Researcher: The target is small ribosomal subunit protein eS6 from Halarchaeum: MATFNVVVADPAEGAAYPIEVEGQDANRFIGRNIGDEVDGDAVGLTGCTLEITGGSDEAGRPMRGDVSGPGLESVLVKEESVGYNPERDGERRRISVRGSEVSDATVQINAKVTETGDESVASLLGEDEEEADEADE

The starting design is a 79-residue minibinder: DDEEEEYFENLMFNLEQAEDLMEIVLSRKKVSKKKAKKNARKMLKMMFKPIEKIAKKKLSKKKRKKVKKRFKKLLKKAQ

Predicted complex (target, then binder):
């Protein structure tokens, strides 16, 4: 059983929404990769289509689009990585990252809306009007 | 410290992913630039919470400052 926090960015309305999915809805993301489309029904956005853009696991290891599969891979730190320390030989600068495929190890999925139906994303979610005045801290 | 460096690099990449979503929000088609910027800042703050939690647990004060500095730079882009 998987649970994901899906951050959905909607370019049409210039907004983003955090949506928690679990159970059968979460299963619709399992096996999908960065770049793949998922039916918006999985997050309550009937009529919409989403594209996965990224994500991370519980330890903050990001999904990398250039790494195949759902597992951890050891990759070399690239020269342009922020915080890279060149004093070490390149072989000792491997880090573990998550592959591009969503699995039950994933906790956060980043997605964008690529198609919308008749209703706006905000309308479908009932936009968090009650909670908005508490989020201003 | 190899473990600290691993966390730092992964958290900085998480911020790059947040920047990608910010740019999607700011590309807005139907809303004002001001509204899209407000929404982008709200999204960035929400996405930074888990990043900050890990940074507090795993990074030195110096590295936490770098992570937060990068986050503040992203917020400025959405201002």
């Amino acid at each position: 059983m998987a649970t994901f926090n899906v951050v959905v960015a909607d370019p049409a309305e210039g907004a983003a929404y955090p949506i928690e999915v679990e159970g059968q809805d979460a299963n619709r993301f399992i096996g999908r990769n960065i770049g793949d489309e998922v039916d918006g029904d999985a997050v309550g956005l009937t009529g919409c289509t989403l594209e996965i853009t990224g994500g991370s696991d519980e330890a903050g290891r990001p999904m990398r689009g250039d790494v195949s599969g759902p597992g951890l891979e050891s990759v070399l730190v690239k020269e342009e990585s922020v915080g890279y320390n060149p004093e070490r030989d390149g072989e000792r600068r491997r880090i573990s990252v998550r592959g591009s495929e969503v699995s039950d190890a994933t906790v956060q999925i980043n997605a964008k809306v690529t198609e919308t139906g008749d209703e706006s994303v905000a309308s479908l979610l009932g936009e968090d009007e009650e909670e908005a005045d508490e989020a201003d801290e | 410290d190899d473990e600290e460096e691993e966390y730092f690099e992964n958290l900085m990449f998480n911020l790059e992913q947040a920047e990608d979503l910010m740019e999607i929000v700011l590309s807005r088609k139907k809303v004002s630039k001001k509204k899209a910027k407000k929404n982008a800042r709200k999204m960035l703050k929400m996405m930074f919470k888990p990043i900050e939690k890990i940074a507090k647990k795993k990074l030195s004060k110096k590295k936490r400052k770098k992570v937060k500095k990068r986050f503040k730079k992203l917020l400025k882009k959405a201002q």

Where does it sit?

Modeller: Its first helix runs from the target's Arg93, Ile95 and Ser96, past the loop around Pro62, to the strands carrying Val7, Ala9 and Asn110. A binder loop and the second helix cover target residues 11 to 18. The structures are computed, as is every verdict on whether binding rises, falls or holds; nothing is measured.

Researcher: With the start as the current lead, what about the binder mutant combining glutamate 5 to aspartate and glutamate 52 to isoleucine?

Modeller: Glu5, in the first helix, rests against the target's Arg93, while Glu52, in the second, has no lasting contact. Binding is predicted to stay about the same. Asp5 forms a salt bridge with Arg93, apparently worth little here, and Ile52 remains free. Neither edit is kept.

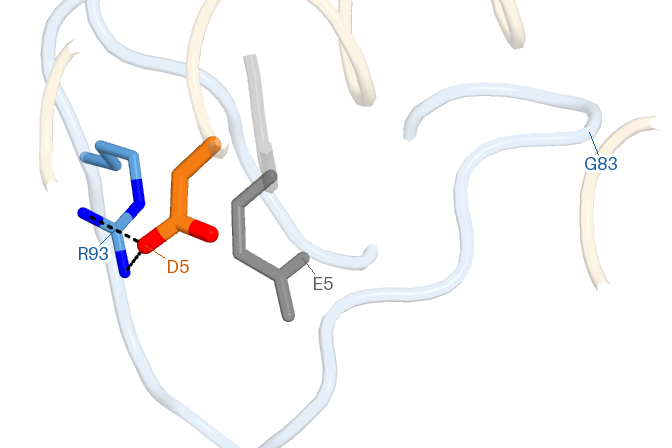
Glutamate 5 to aspartate near the target's Gly83 and Arg93, with the old side chain gray, the new one orange and target residues blue. Each close-up shows one of several predicted models, with close polar atoms joined by dashes; the discussion ignores those that don't recur across predictions.

Researcher: And phenylalanine 8 to tyrosine with lysine 35 to glutamine?

Modeller: Phe8 grazes the target's Gly83, and Lys35 its Gly14. The predicted binding is essentially unchanged. Neither replacement holds a contact, so there is probably little to lose. The lead stands.

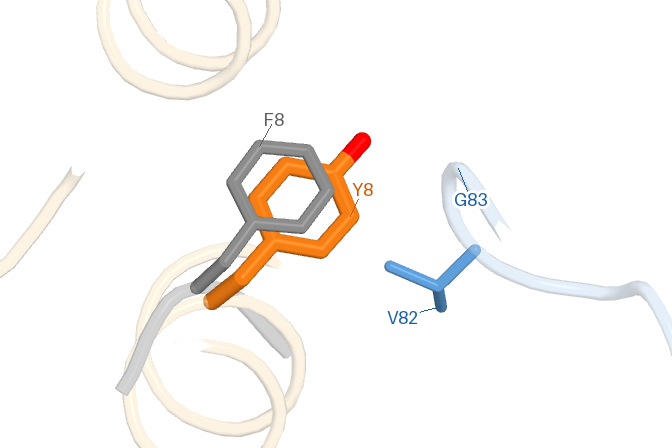
Phenylalanine 8 to tyrosine, with the target's Val82 and Gly83.

Researcher: What about asparagine 10 to tyrosine plus lysine 42 to isoleucine?

Modeller: Asn10 lies against the target's Arg61 and Pro62 and hydrogen-bonds to its Ser96 backbone; Lys42 has no regular partner. The mutant is predicted to bind much as before. Tyr10 keeps those contacts and adds packing on Ile95 and Ser96, but the binder's Glu5 leaves Arg93, perhaps offsetting the gain. Ile42 stays unengaged, and neither edit carries forward.

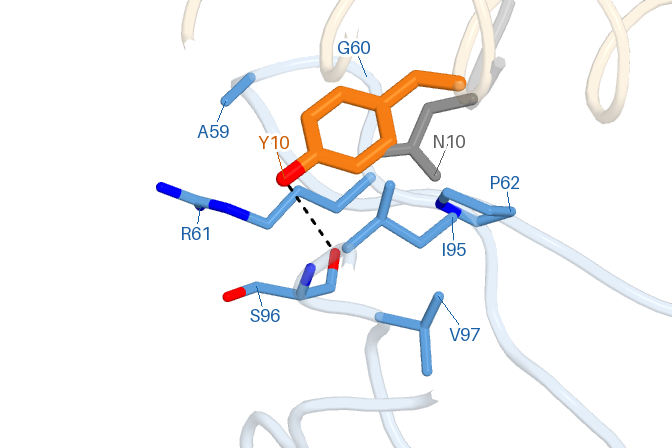
Asparagine 10 to tyrosine, with the target's Ala59 to Pro62 and Ile95 to Val97.

Researcher: How does serine 27 to glutamate fare?

Modeller: Ser27, near the end of the first helix, brushes the target's Pro11. No real change in binding is predicted. Glu27 leans on Pro11, and the binder's Arg28 gains a backbone hydrogen bond there, but these edge contacts seem to add little. Serine stays.

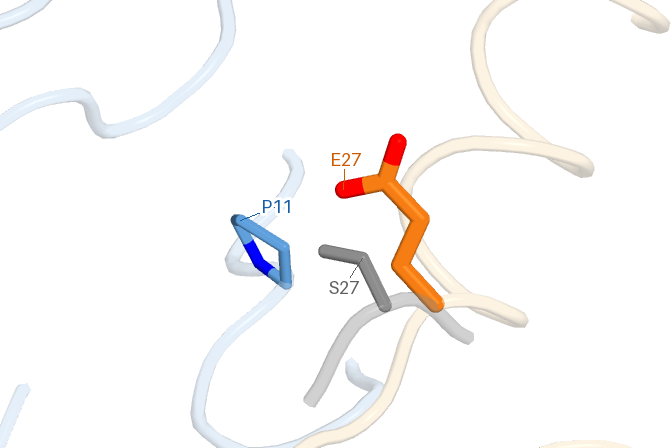
Serine 27 to glutamate beside the target's Pro11.

Researcher: Take asparagine 39 to valine with lysine 42 to leucine.

Modeller: Both are in the second helix. Asn39 hydrogen-bonds to the target's Gly14 backbone and touches Gly14 and Ala15, while Lys42 is free. This pair is predicted to impair binding and is dropped. Val39 meets Ala15 and Ala16, but its side chain cannot hydrogen-bond. That loss is the likelier cause, since Leu42 contacts nothing steadily, though the edits are not separated. A new salt bridge from the binder's Lys30 to the target's Glu13 does not compensate.

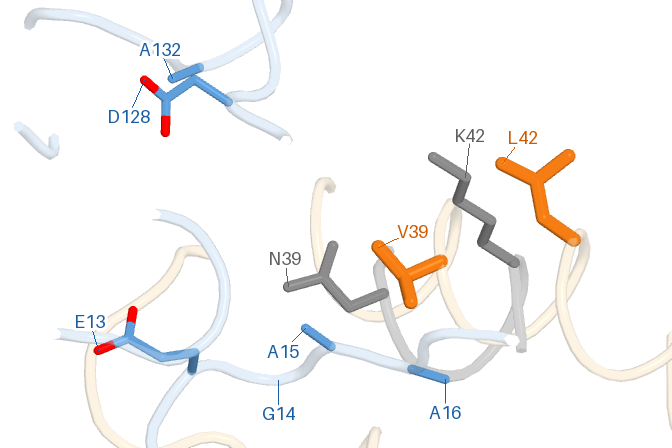
Asparagine 39 to valine and lysine 42 to leucine, with the target's Glu13 to Ala16, Asp128 and Ala132.

Researcher: What happens with isoleucine 24 to aspartate?

Modeller: Ile24, in the first helix, nestles against the target's Ala9, Pro11 and Lys112. The edit is predicted to impair binding severely, so it is discarded. No reliable placement emerges for the mutant, leaving its contacts unknown. Presumably a short, charged side chain cannot cover this largely nonpolar patch and is costly to strip of water.

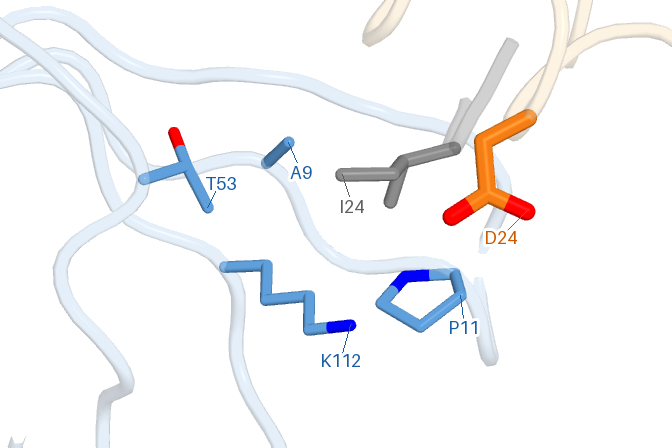
Isoleucine 24 to aspartate, overlaid on the earlier design's pose, with the target's Ala9, Pro11, Thr53 and Lys112.

Researcher: And glutamate 6 to asparagine with valine 25 to leucine?

Modeller: Glu6 touches the target's Ile95 and Ser96, bonding to the latter's backbone; Val25 covers its Gly14 and Ala15. Predicted binding holds about level. Asn6 preserves the hydrogen bond, and Leu25 also reaches Ala9 and Ala16. However, the binder's Ile24 loses Ala9 and its Lys29 loses Pro11 and Ala12, suggesting an even trade. The lead is unchanged.

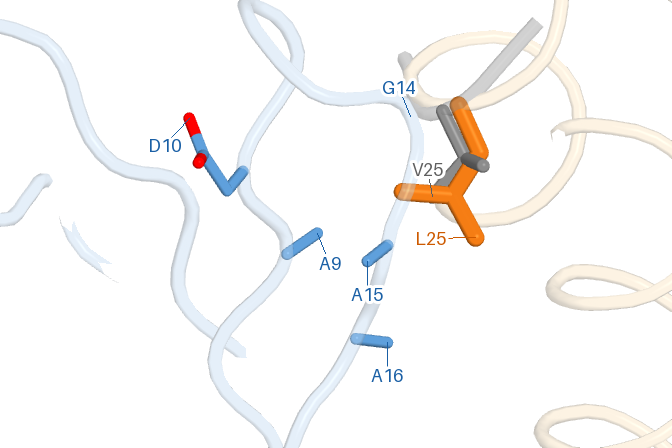
Valine 25 to leucine, with the target's Ala9, Asp10 and Gly14 to Ala16.

Researcher: What does isoleucine 54 to phenylalanine do?

Modeller: Ile54, in the second helix, touches the target's Ala59. The edit is predicted to make little difference to binding. The ring spreads across Glu58, Ala59 and Gly60, but perhaps lies on the loop without burying much more surface. It is not retained.

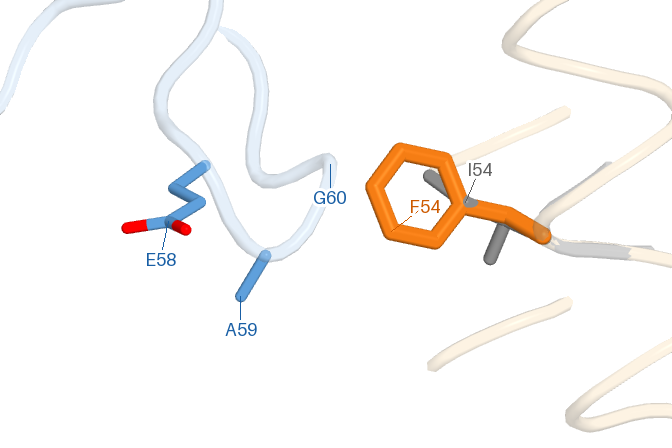
Isoleucine 54 to phenylalanine, with the target's Glu58, Ala59 and Gly60.

Researcher: Consider tyrosine 7 to alanine with glutamate 9 to leucine.

Modeller: Tyr7 skims the target's Ala59, and Glu9 lightly touches several target residues, including Val77, Tyr84 and Ile95. Binding is predicted to remain similar, so the lead stays. Leu9 settles against Tyr84 and Ile95, and the binder's Phe8 also meets Tyr84, while Ala7 has no steady partner. Removing the tyrosine could mask a gain, but that is uncertain.

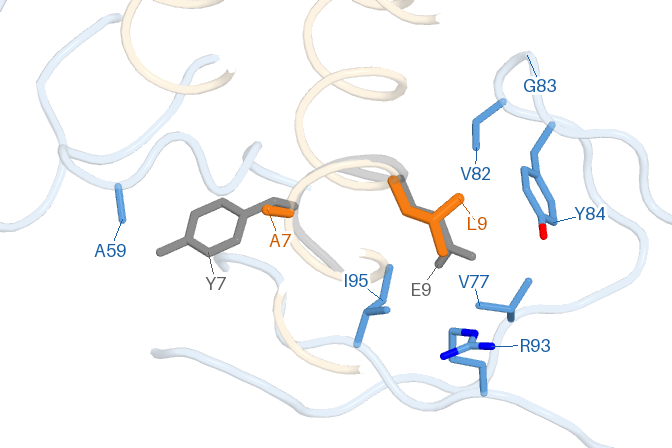
Glutamate 9 to leucine and tyrosine 7 to alanine, with target residues including Ala59, Val77, Tyr84 and Ile95.

Researcher: How about phenylalanine 13 to glutamate and serine 27 to leucine?

Modeller: Phe13 lies on the target's Pro62 and Arg64, and Ser27 just reaches its Pro11. The pair is predicted to be roughly neutral for binding and is set aside. Glu13 of the binder keeps only Pro62, and Leu27 rests on Pro11. The aromatic ring appears dispensable.

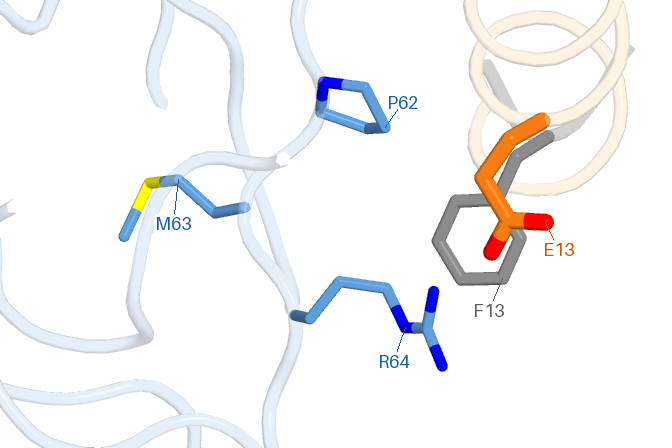
Phenylalanine 13 to glutamate, with the target's Pro62, Met63 and Arg64.

Researcher: Suppose glutamate 5 to aspartate comes with isoleucine 24 to aspartate.

Modeller: Glu5 contacts the target's Arg93, and Ile24 its Ala9, Pro11 and Lys112. Together the edits are predicted to impair binding greatly, and neither is kept. Asp5 loses its partner. Asp24 forms a salt bridge with Lys112 but abandons Ala9 and Pro11. Since Asp24 alone is similarly damaging, the likely lesson is that a charge pair cannot replace this nonpolar packing.

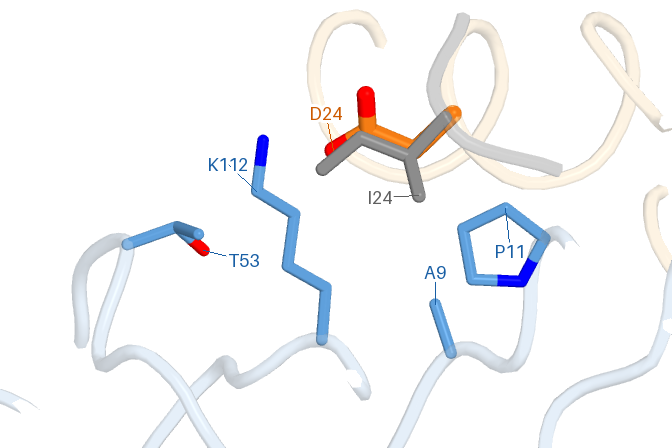
Isoleucine 24 to aspartate, with the target's Ala9, Pro11, Thr53 and Lys112.

Researcher: What about asparagine 10 to tryptophan?

Modeller: Asn10 has its contacts with the target's Arg61, Pro62 and Ser96 backbone. This edit is predicted to improve binding, and the mutant becomes the current lead. Trp10 retains the hydrogen bond while covering Gly60, Arg61, Pro62 and Ser96. Its double ring probably fills this stretch better than asparagine or tyrosine, neither of which packs against Gly60.

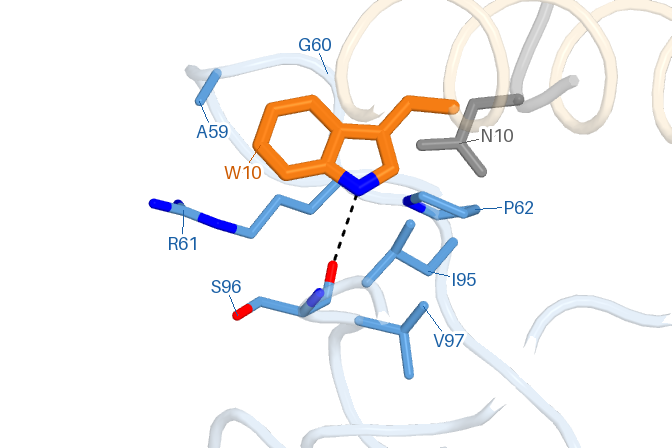
Asparagine 10 to tryptophan, with the target's Ala59 to Pro62 and Ile95 to Val97.

Researcher: On that lead, what of phenylalanine 13 to isoleucine with lysine 63 to leucine?

Modeller: Phe13 touches the target's Pro62 and Arg64; Lys63, in the third helix, has no steady contact. The combination is predicted to improve binding, so both edits join the lead. Ile13 keeps only Pro62, and Leu63 stays off the target. These contacts do not explain the gain, and neither edit can be credited alone.

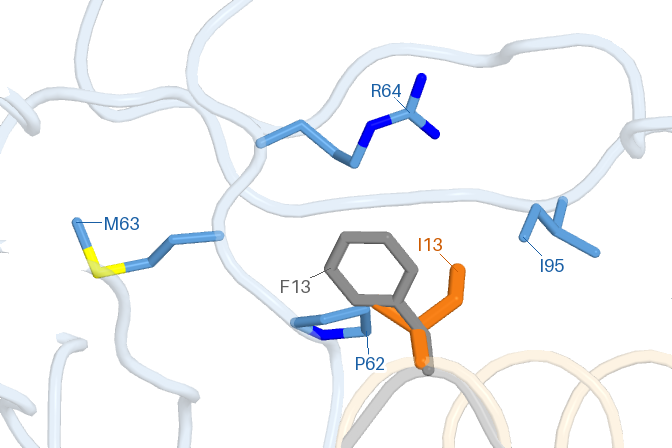
Phenylalanine 13 to isoleucine, with the target's Pro62, Met63, Arg64 and Ile95.

Researcher: And tryptophan 10 to asparagine?

Modeller: Here Trp10 spans the target's Gly60 to Pro62 and Ile95, and bonds to the Ser96 backbone. Reverting it is predicted to impair binding. Asn10 keeps the bond but loses Gly60 and Ile95, which supports the idea that the ring's coverage matters. Tryptophan stays.

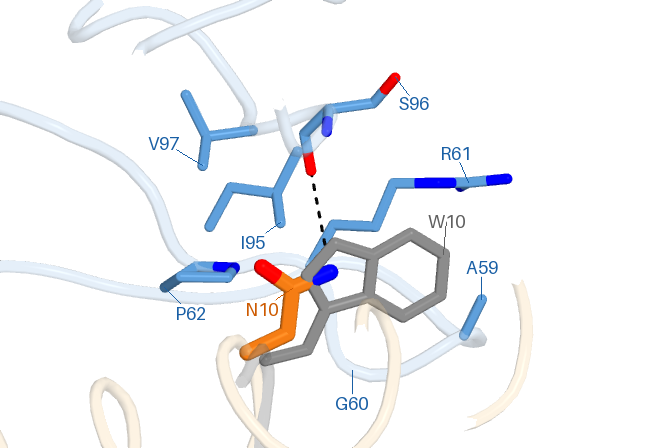
Tryptophan 10 to asparagine, with the target's Ala59 to Pro62 and Ile95 to Val97.

Researcher: How does valine 25 to leucine do with lysine 34 to leucine?

Modeller: Val25 sits on the target's Gly14 and Ala15, and Lys34 grazes its Glu137. Little shift in binding is predicted. Leu25 again adds Ala9 and Ala16, while Leu34 makes no lasting contact. Valine seems large enough already, and the lead holds.

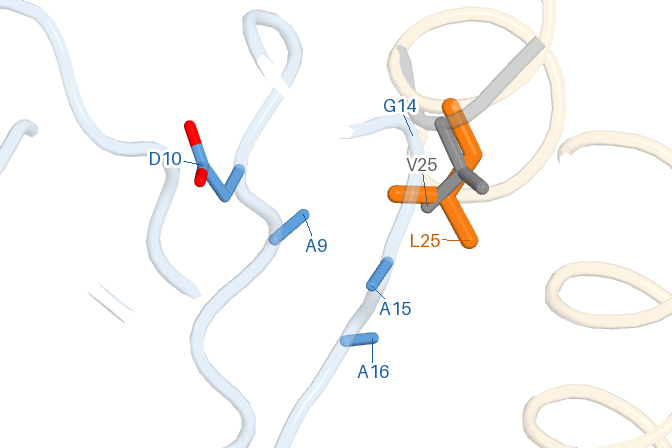
Valine 25 to leucine, with the target's Ala9, Asp10 and Gly14 to Ala16.

Researcher: What about glutamate 9 to leucine with serine 32 to asparagine?

Modeller: In this lead Glu9 rests on the target's Val77 and Ile95, and Ser32, in the loop, has no partner. The mutant is predicted to improve binding and becomes the current lead. Leu9 meets Glu79, Arg93 and Ile95, and the binder's Met12 and Ile13 gain Val82, although its loop loses two backbone hydrogen bonds. Asn32 stays free. Better nonpolar packing is plausible, but Leu9 is never isolated and brings no gain in the earlier mutant with Ala7.

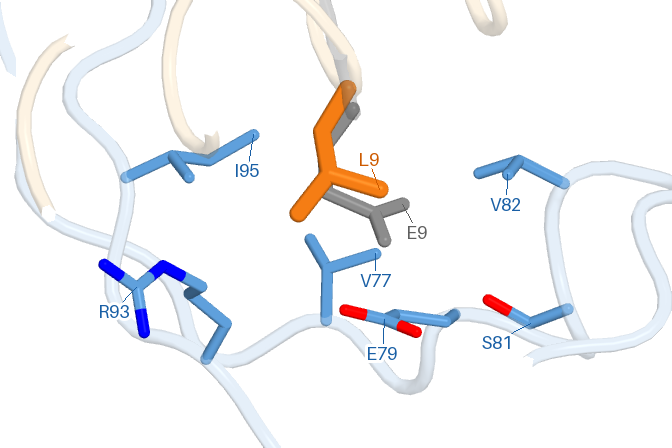
Glutamate 9 to leucine, with the target's Val77, Glu79, Ser81, Val82, Arg93 and Ile95.

Researcher: And aspartate 1 to glutamine with glutamate 16 to glutamine?

Modeller: Asp1 is free at the binder's tip, while Glu16 touches the target's Val82. Binding is predicted to be largely unaffected. Neither glutamine holds a contact, and the binder's Lys66 loses its salt bridge to the target's Glu87, so both lost contacts seem minor. The edits are not adopted.

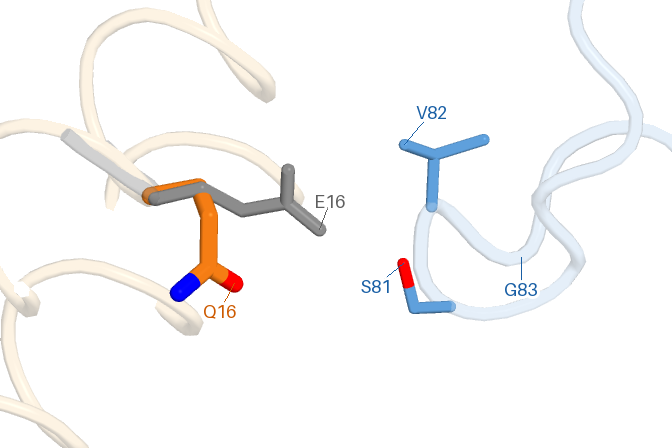
Glutamate 16 to glutamine, with the target's Ser81, Val82 and Gly83.

Researcher: What of isoleucine 13 to arginine with alanine 36 to leucine?

Modeller: Ile13 touches the target's Pro62 and Val82, and Ala36 its Gly14. These edits are predicted to impair binding and are dropped. Arg13 keeps both contacts but brings positive charge close to the target's Arg64. Repulsion would fit the earlier tolerance of glutamate here, though Leu36, still against Gly14, could contribute.

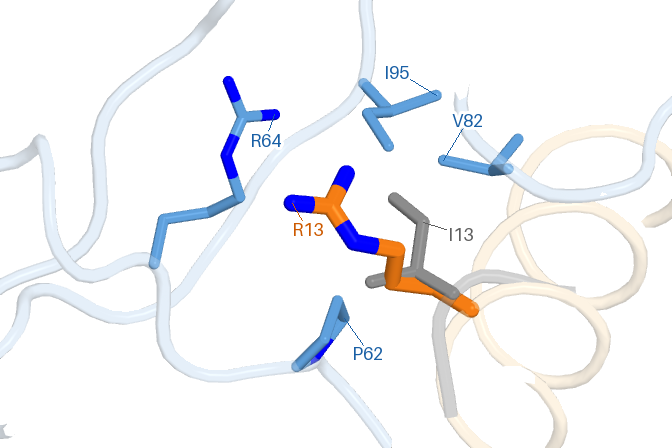
Isoleucine 13 to arginine, with the target's Pro62, Arg64, Val82 and Ile95.

Researcher: Which design comes out best overall?

Modeller: The one carrying Leu9, Trp10, Ile13, Asn32 and Leu63. It is predicted to bind far better than the start, with a confidently modelled interface. Its sequence is: DDEEEEYFLWLMINLEQAEDLMEIVLSRKKVNKKKAKKNARKMLKMMFKPIEKIAKKKLSKKLRKKVKKRFKKLLKKAQ

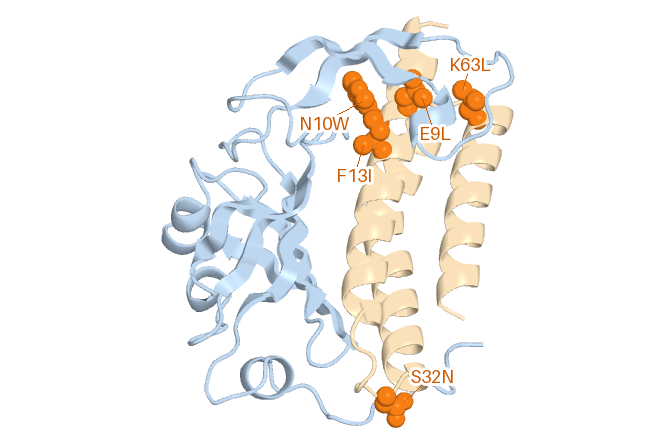
The final complex, with the target pale blue, the binder pale orange and side chains differing from the start as orange spheres.

Researcher: So what does this target want from a binder?

Modeller: The predictions most clearly favor tryptophan at binder position 10, spanning the target's Pro62 loop and Ile95, and nonpolar isoleucine at 24, over its Ala9 and Pro11. More tentatively, they favor leucine at 9, isoleucine at 13 and a hydrogen-bond donor at 39 for the target's Gly14 backbone. The binder's Asn14 and Gln17 supply further hydrogen bonds, and its Leu21, Met43 and Met46 cover the target's Val7, though none of these is varied.

The predictions argue against aspartate at 24, even with a salt bridge, and probably against positive charge at 13. Extra bulk at 25, 27 or 54 adds contacts without a predicted gain in binding.